Designing a nanobody against a DinB-like protein

Our starting design is a nanobody of 126 residues, and the modelling cannot say with confidence how it sits on its target, a DinB-like domain-containing protein from Paenibacillus.

The target sequence: MEEMIWRQLDFVRSQTLKLVRTIPEEKLTMIPAGFRNHMLWNLGHLALVLDKYAYSFTGRTPKLPAIYQELFANGTVPAEWSSESPALDEILKVLEDQPLQVKAELSGRLEEKIDPYTTSSGYRIETVGQLINFTTYHEGMHFSVLKLYNKIV

The starting nanobody: QVQLVESGGGPVEAGGSLRLSCAASGRTYLVSIMAWFRQAPGKEREFLSVLRLSSGETSIADSVKGRFTMSRDPAKITVYLQMNGLKPEDTAVYYCAAGIFLGDFDYLGNEDFDDWGQGTQVTVSS

Structure prediction before any mutation:
């Protein structure tokens, strides 16, 4: 069961990175009409959410610089940024390294209880493994946003 | 996007050795694995070896284990295939490939490779 979660995490992140390879770099910071963020924001957001779920919500030290919370947290928008965003290649390197780093820290610990957390959609999460499993759904949502944005920008 | 250039092919007598090189250029920050394949006339492309750039981890096909070794130059995006004990059956066009794949190599498929070189001919005479 634990191995299935790690395989899913690896697969989902690999698909995100393969999608980015197909997108002209100049599109990554274009904000589509009717929307408030762009593909680069969505990539930073993916990095931030996995970092929070794997570490902050499990009582561990976050790995990402504080700038990720400032720029990529829910409710933030690129038009209101007061700091310069990390470079694309920095964000992509973070995204590439995260699954292995998370597995290295949490392998064997997926049954650990956390303070219960209810997602904005009402899904109740009570263990480390459930936190990690939820992030693959979350990434799938943003993967679809990336695909849509690529078509409309 | 990523350009792959193979070198080191050519004619060789049976029992001999060759070392193939593949240099990657372009958007190489989007490459996590590199691999060697070969294709003999009239046959399907055959996987030979793969290497994970971040760690140097390798996997090699059973058909060439013990004779072929894959390695990398850690200072640049270049991988090598050392081929020893060559046989006429090793005659083929050898291709370098690159892709993004974060999982265990047991689950690696041909679809995980996005970039391919033009190939280099290896011809082993008897």
């Amino acid at each position: 069961m634990e191995e299935m979660i790690w395989r899913q995490l690896d697969f989902v992140r690999s698909q995100t990175l393969k999608l980015v390879r197909t997108i002209p770099e100049e599109k990554l910071t274009m904000i589509p009409a009717g929307f408030r963020n762009h593909m680069l924001w969505n990539l930073g957001h993916l990095a931030l959410v996995l970092d929070k779920y794997a570490y902050s919500f499990t009582g561990r030290t976050p790995k990402l610089p504080a700038i990720y919370q400032e720029l990529f947290a829910n409710g933030t928008v690129p038009a209101e940024w007061s700091s310069e965003s990390p470079a694309l290649d920095e964000i992509l390197k973070v995204l590439e390294d995260q699954p292995l780093q998370v597995k290295a820290e949490l392998s064997g610990r997926l049954e650990e209880k956390i303070d219960p957390y209810t997602t904005s959609s009402g899904y109740r999460i009570e263990t480390v493994g459930q936190l990690i499993n939820f992030t693959t759904y979350h990434e799938g949502m943003h993967f679809s946003v990336l695909k849509l944005y690529n078509k409309i920008v | 996007q990523v350009q792959l250039v193979e070198s080191g092919g050519g004619p060789v007598e049976a029992g001999g050795s060759l070392r193939l090189s593949c240099a990657a250029s372009g958007r190489t920050y989007l490459v996590s694995i590199m691999a060697w394949f070969r294709q003999a006339p009239g046959k399907e492309r055959e996987f030979l070896s793969v290497l994970r750039l971040s760690s140097g981890e390798t996997s090699i096909a059973d058909s060439v284990k013990g004779r072929f070794t894959m390695s990398r130059d850690p200072a640049k995006i270049t991988v090598y295939l050392q081929m020893n004990g060559l046989k006429p059956e090793d005659t083929a066009v050898y291709y370098c490939a690159a892709g993004i794949f974060l999982g265990d190599f047991d689950y690696l498929g041909n679809e995980d490779f996005d970039d391919w070189g033009q190939g280099t001919q290896v011809t082993v005479s008897s």

Every structure and every change in binding here is computed, not measured in a laboratory. Residues are numbered sequentially along each chain, not by an antibody scheme. All substitutions are in the nanobody, and each variant is made from, and compared with, the best design so far, which we call the working design.

Y107G removes an aromatic side chain from CDR3, the third binding loop, where the tyrosine's partners are unknown. Tell me, what does it do to predicted affinity? It lowers it, so we keep the starting design. The variant has no reliable placement either, though losing the ring or making the loop more flexible could be responsible.

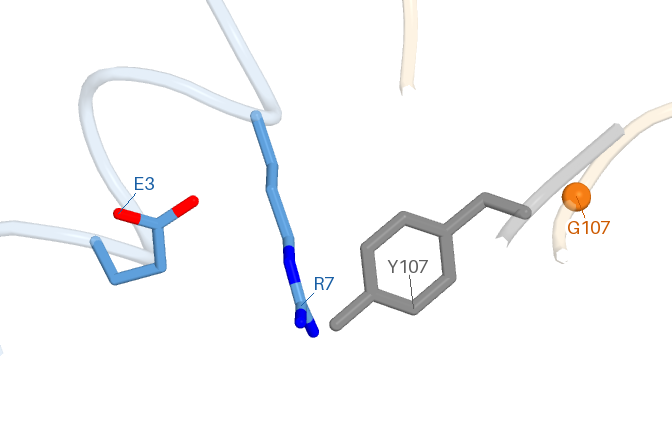
Y107G, with the old side chain in gray, the new residue in orange, and target Glu3 and Arg7 in blue. Each close-up shows one of several predicted models, with close polar atoms joined by dashes; a bond that most other predictions lack is treated as absent in the text.

G103V adds a branched side chain to CDR3, while Y107F keeps the ring but drops its hydroxyl. Neither original residue has known contacts. Can you help me work out the effect on recognition? Predicted recognition suffers. With the pose still uncertain, we cannot divide the blame between the substitutions.

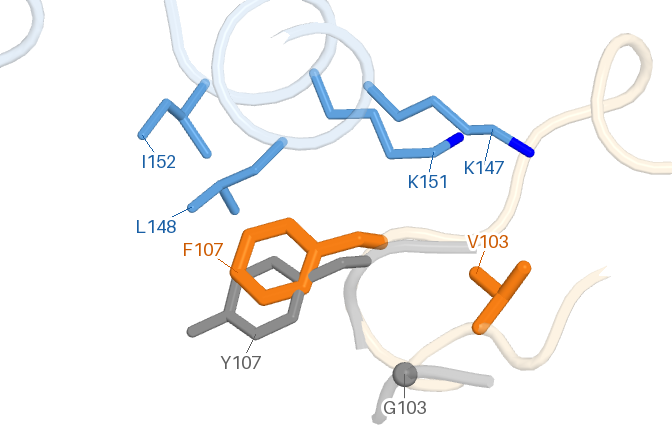
Y107F and G103V, with the old binder laid onto the new pose, beside target Lys147, Leu148, Lys151 and Ile152.

Consider Y29G, which strips a tyrosine with no established partners from CDR1. Does it raise, lower or preserve modelled binding? It roughly preserves it, and the working design stays as it is. Neither version has a dependable pose, so we learn little about what this ring can do at an interface.

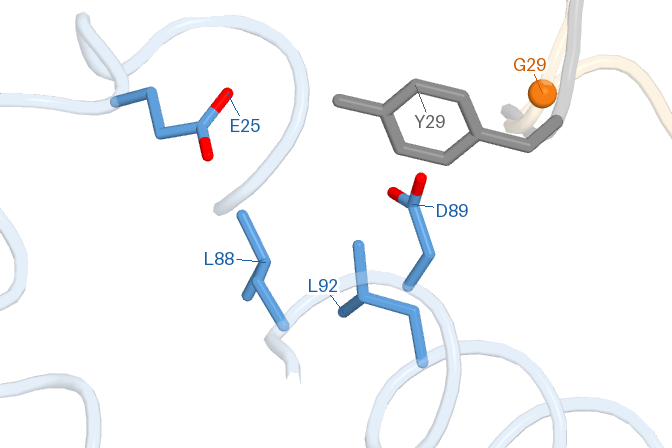
Y29G, shown with target Glu25, Leu88, Asp89 and Leu92.

L102T makes a CDR3 leucine smaller and more polar, and D112Y trades an acid in the same loop for a ring. With no contacts to guide you, what's the verdict? Unfavourable, with weaker predicted binding. Either substitution could be responsible, and there is no trustworthy structure to settle it.

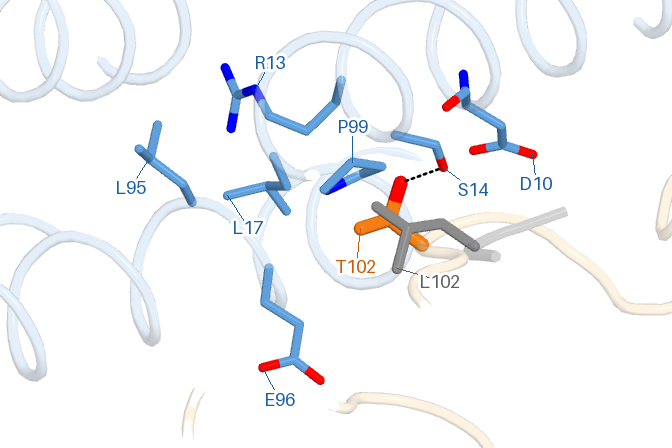
L102T amid target residues including Arg13, Ser14, Leu17 and Glu96.

Back in CDR1, L30Y puts a larger, aromatic side chain in place of a leucine whose surroundings are unclear. What happens to computed affinity? It falls. The ring may be too bulky here, but the variant's placement is too uncertain to show that.

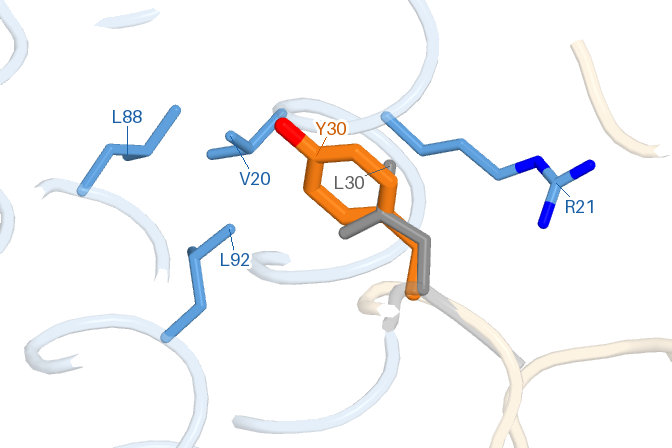
L30Y, shown with target Val20, Arg21, Leu88 and Leu92.

L102N changes only the CDR3 leucine, still without known partners, to a polar amide of similar size. I wonder how well the nanobody recognises its target then? Less well, the prediction says, and again no clear pose emerges. Since this substitution stands alone, we can infer that leucine's hydrophobic character or shape is useful.

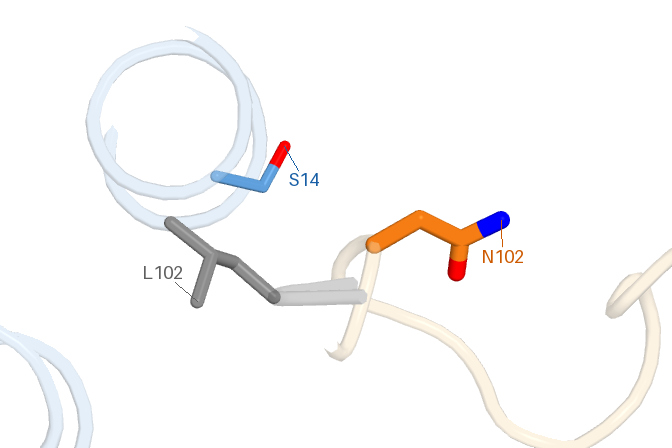
L102N near target Ser14, with the old binder laid onto the new pose.

Consider S55T, which adds a methyl group in CDR2, together with D106R, which reverses a charge in CDR3. Neither old residue can be placed against the target. Is modelled binding raised, lowered or preserved? It is raised, and this variant becomes the working design.

We now have a pose to read. The binder's Arg106 forms a salt bridge with target Glu3, while its Thr55 only grazes target Leu100. An aspartate facing Glu3 would be repelled, so the charge reversal is an attractive explanation, but the substitutions arrive together and neither can claim the gain alone.

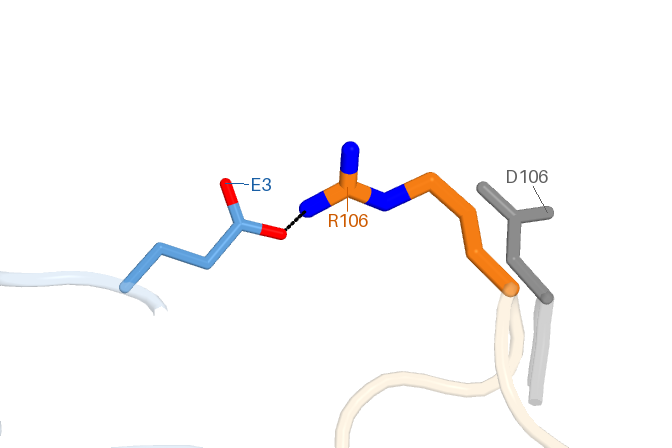
D106R, shown with target Glu3.

In this pose, the binder's Leu102 rests against target Arg13, Ser14, Glu96 and Pro99, with a backbone hydrogen bond to Ser14. Its neighbour Gly103 just brushes target Asp10. What's the verdict on L102Q with G103M? Strongly unfavourable: predicted binding is much weaker, and the pose becomes uncertain. Glutamine may spoil the leucine's packing, as asparagine perhaps does, and methionine may need more room than glycine leaves.

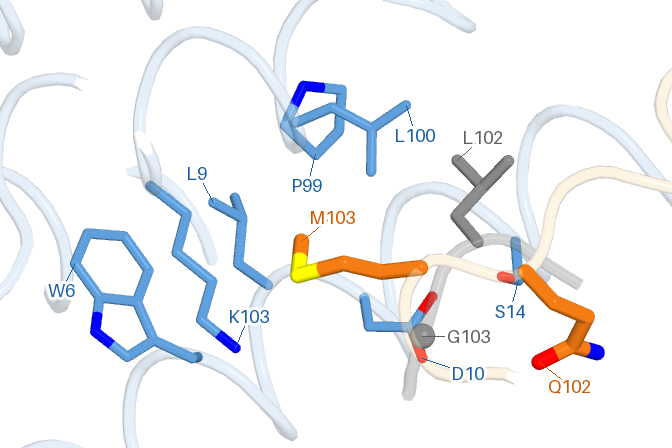
L102Q and G103M among target residues including Trp6, Asp10, Ser14 and Pro99.

S32N and G103Y enlarge small binder residues that make only glancing contact, Ser32 in CDR1 with target Glu96 and Gly103 with target Asp10. Tell me what the pair does to expected affinity. It lowers it sharply, leaving no dependable pose. Crowding is a plausible cause, since light contact need not mean spare room, although we cannot say at which position.

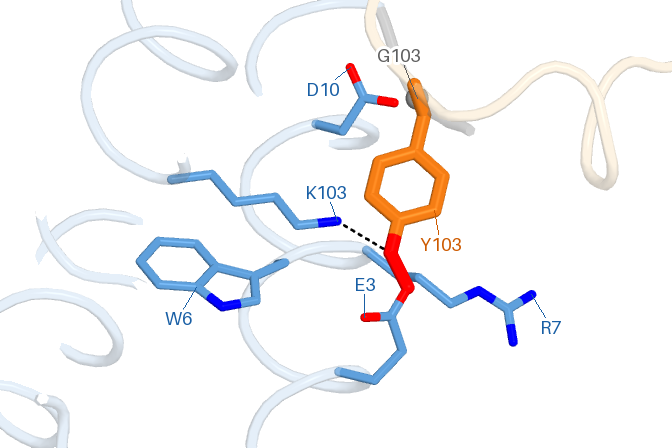
G103Y, shown with target Glu3, Trp6, Arg7, Asp10 and Lys103.

The binder's Asp114, in CDR3, forms salt bridges with target Lys18 and Arg21. D114F replaces its charge with a hydrophobic ring. Could you help me with the effect on recognition? Predicted recognition improves, and D114F joins the working design.

Phe114 lies against the same lysine and arginine, whose long carbon chains offer a ring somewhere to pack. Elsewhere, binder Asp112 gains a salt bridge to target Lys18, and binder Tyr29 meets target Asp89. The binder's Arg27 and Leu30 lose hydrogen bonds to target Arg21, and Leu30 loses contact with target Leu92. The gain may come from adding packing while another acid pairs with the lysine.

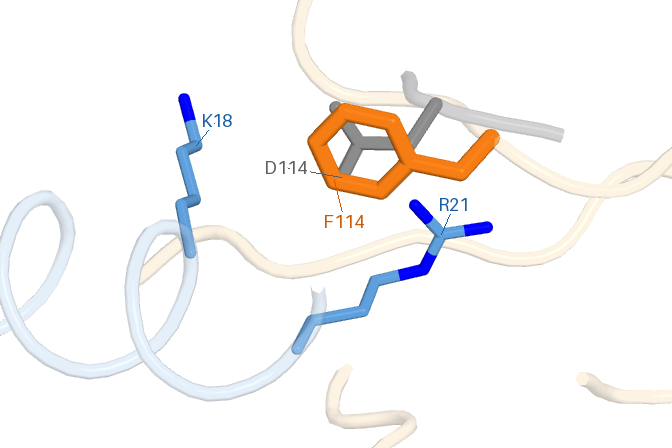
D114F, shown with target Lys18 and Arg21.

Consider F101W with L102F, enlarging adjacent CDR3 residues. Phe101 hardly reaches target Ser14, whereas Leu102 nestles among target Asp10, Arg13, Ser14, Leu17 and Glu96 and keeps its backbone hydrogen bond. Does computed binding rise, fall or hold? It falls a long way, and the nanobody can no longer be placed reliably. A rigid ring may not fit the leucine's niche, though the tryptophan could also be at fault.

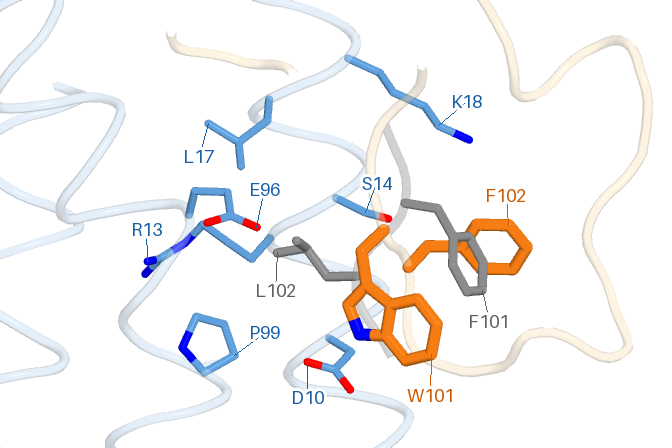
L102F and F101W among target residues including Arg13, Ser14, Leu17 and Glu96.

The binder's Tyr29 now hydrogen bonds to target Glu25 and leans on target Asp89 and Leu92. What's the verdict on Y29D? Unfavourable, with far weaker predicted binding and no settled pose. Aspartate gives up the ring and would bring negative charge to an acidic patch. Recall that glycine here makes little difference in the starting design: either the charge is the larger problem, or the ring matters only once this pose is established.

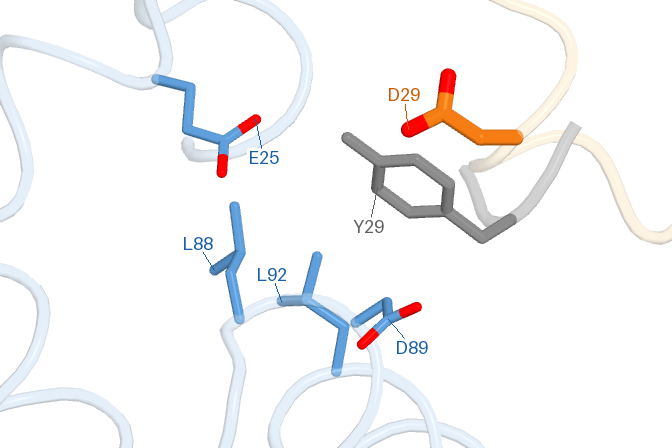
Y29D, shown with target Glu25, Leu88, Asp89 and Leu92.

F101H puts a smaller, more polar ring where the binder's Phe101 skims target Ser14. Tell me, which way does predicted affinity go? Up, and we carry F101H into the working design. His101 makes the same faint contact with Ser14, so the contacts do not explain the improvement.

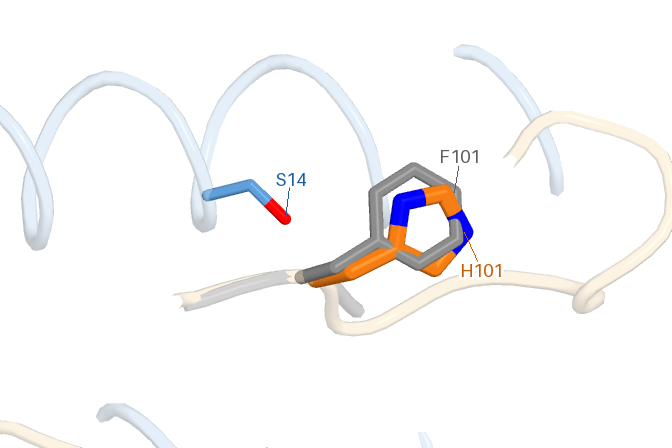
F101H, shown with target Ser14.

The binder's Ser32 now sits against target Glu96, and its Asp112 pairs with target Lys18. I wonder what S32R and D112Y together do to recognition? In the prediction it suffers badly.

Arg32 gains a salt bridge to Glu96, while Tyr112 gives up the bridge to Lys18 and lies against target Phe11 and Ser14. The binder's Arg27 and Tyr29 gain backbone hydrogen bonds with target Arg21, and Tyr29 settles against that arginine, leaving target Glu25 and Asp89. Binder Ile100 loses its contact with Arg21. The new interactions apparently fail to repay the losses, though neither substitution is tested alone.

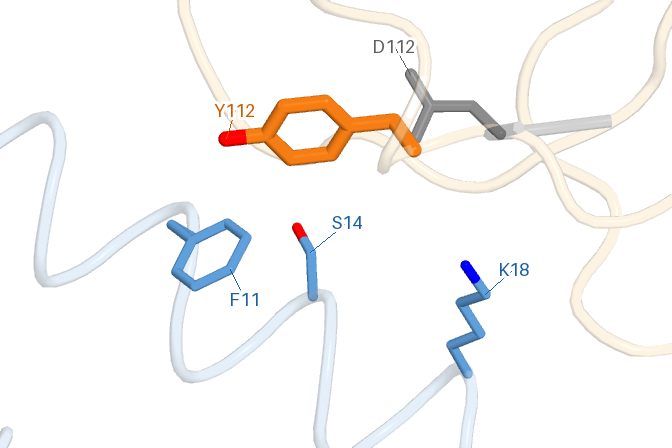
D112Y, shown with target Phe11, Ser14 and Lys18.

Consider S32D by itself, at that same serine beside target Glu96. Does it raise, lower or preserve modelled binding? It lowers it greatly. Asp32 puts a negative charge close to the glutamate, and repulsion is the likely cause. An added contact between binder Leu102 and target Asp10 does not rescue the variant.

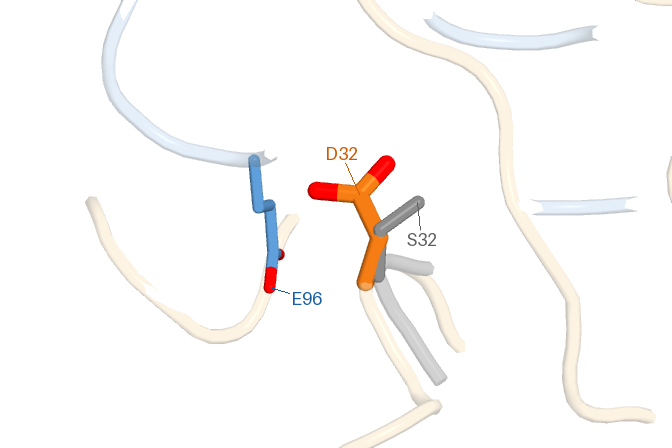
S32D, shown with target Glu96.

F114D restores the original aspartate where the binder's ring lies along target Lys18 and Arg21. What's your verdict? Strongly unfavourable for predicted binding, so Phe114 stays. Asp114 forms salt bridges with both residues and still rests against Arg21. Binder Leu30 regains its backbone hydrogen bond to Arg21, and binder Ile100 meets target Ser14. That sounds appealing, yet the comparison favours phenylalanine in both directions. Perhaps exposed salt bridges, which compete with water, are worth less here than covering nonpolar surface.

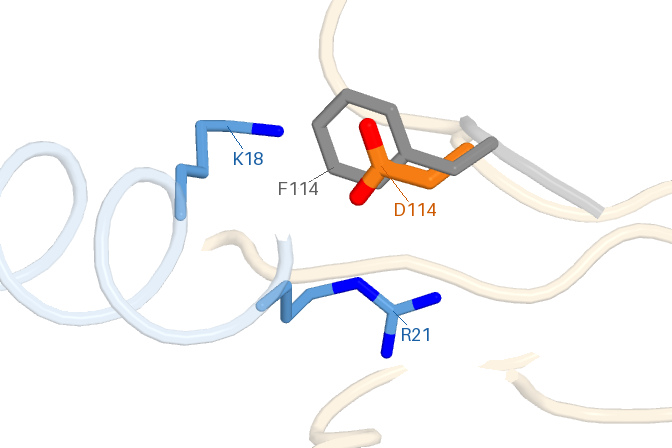
F114D, shown with target Lys18 and Arg21.

The best design overall carries S55T, F101H, D106R and D114F. It is predicted to bind far better than the start, with moderate confidence in the modelled interface.

Its sequence: QVQLVESGGGPVEAGGSLRLSCAASGRTYLVSIMAWFRQAPGKEREFLSVLRLSTGETSIADSVKGRFTMSRDPAKITVYLQMNGLKPEDTAVYYCAAGIHLGDFRYLGNEDFFDWGQGTQVTVSS

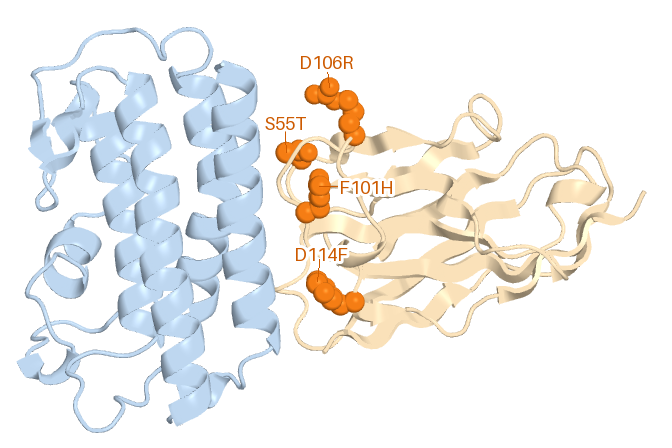
The whole final complex, with the target in pale blue, the binder in pale orange and the side chains that differ from the start as orange spheres.

So what does this target want from a binder? The predictions favour a CDR3 that combines hydrophobic packing with matched charges across a largely helical surface. The binder's Leu102 fits among target Arg13, Ser14, Leu17 and Glu96, with a backbone hydrogen bond to Ser14. Its Ile100 and Phe114 cover target Lys18 and Arg21, and Ile100 also reaches Leu17. Around them, binder Arg106, Asp112 and Asp115 pair with target Glu3, Lys18 and Arg21 respectively, while binder Tyr107 hydrogen bonds to Glu3 and lies against target Arg7. Histidine is preferred to phenylalanine at binder position 101, for reasons unclear.

In CDR1, the predictions favour keeping Tyr29 against target Glu25, Asp89 and Leu92, Leu30 against target Arg21, and a small, neutral Ser32 beside target Glu96. Binder Arg27 adds a hydrogen bond to the backbone of Arg21.

They argue against acids at binder positions 29, 32 and 114, tyrosine at 30, glycine at 107 and a polar residue at 102. Enlarging Gly103 or Leu102, or replacing Asp112, also looks risky, although that evidence comes only from paired substitutions. Above all, they favour treating the target's lysine and arginine as surfaces to pack against as well as charges to pair with.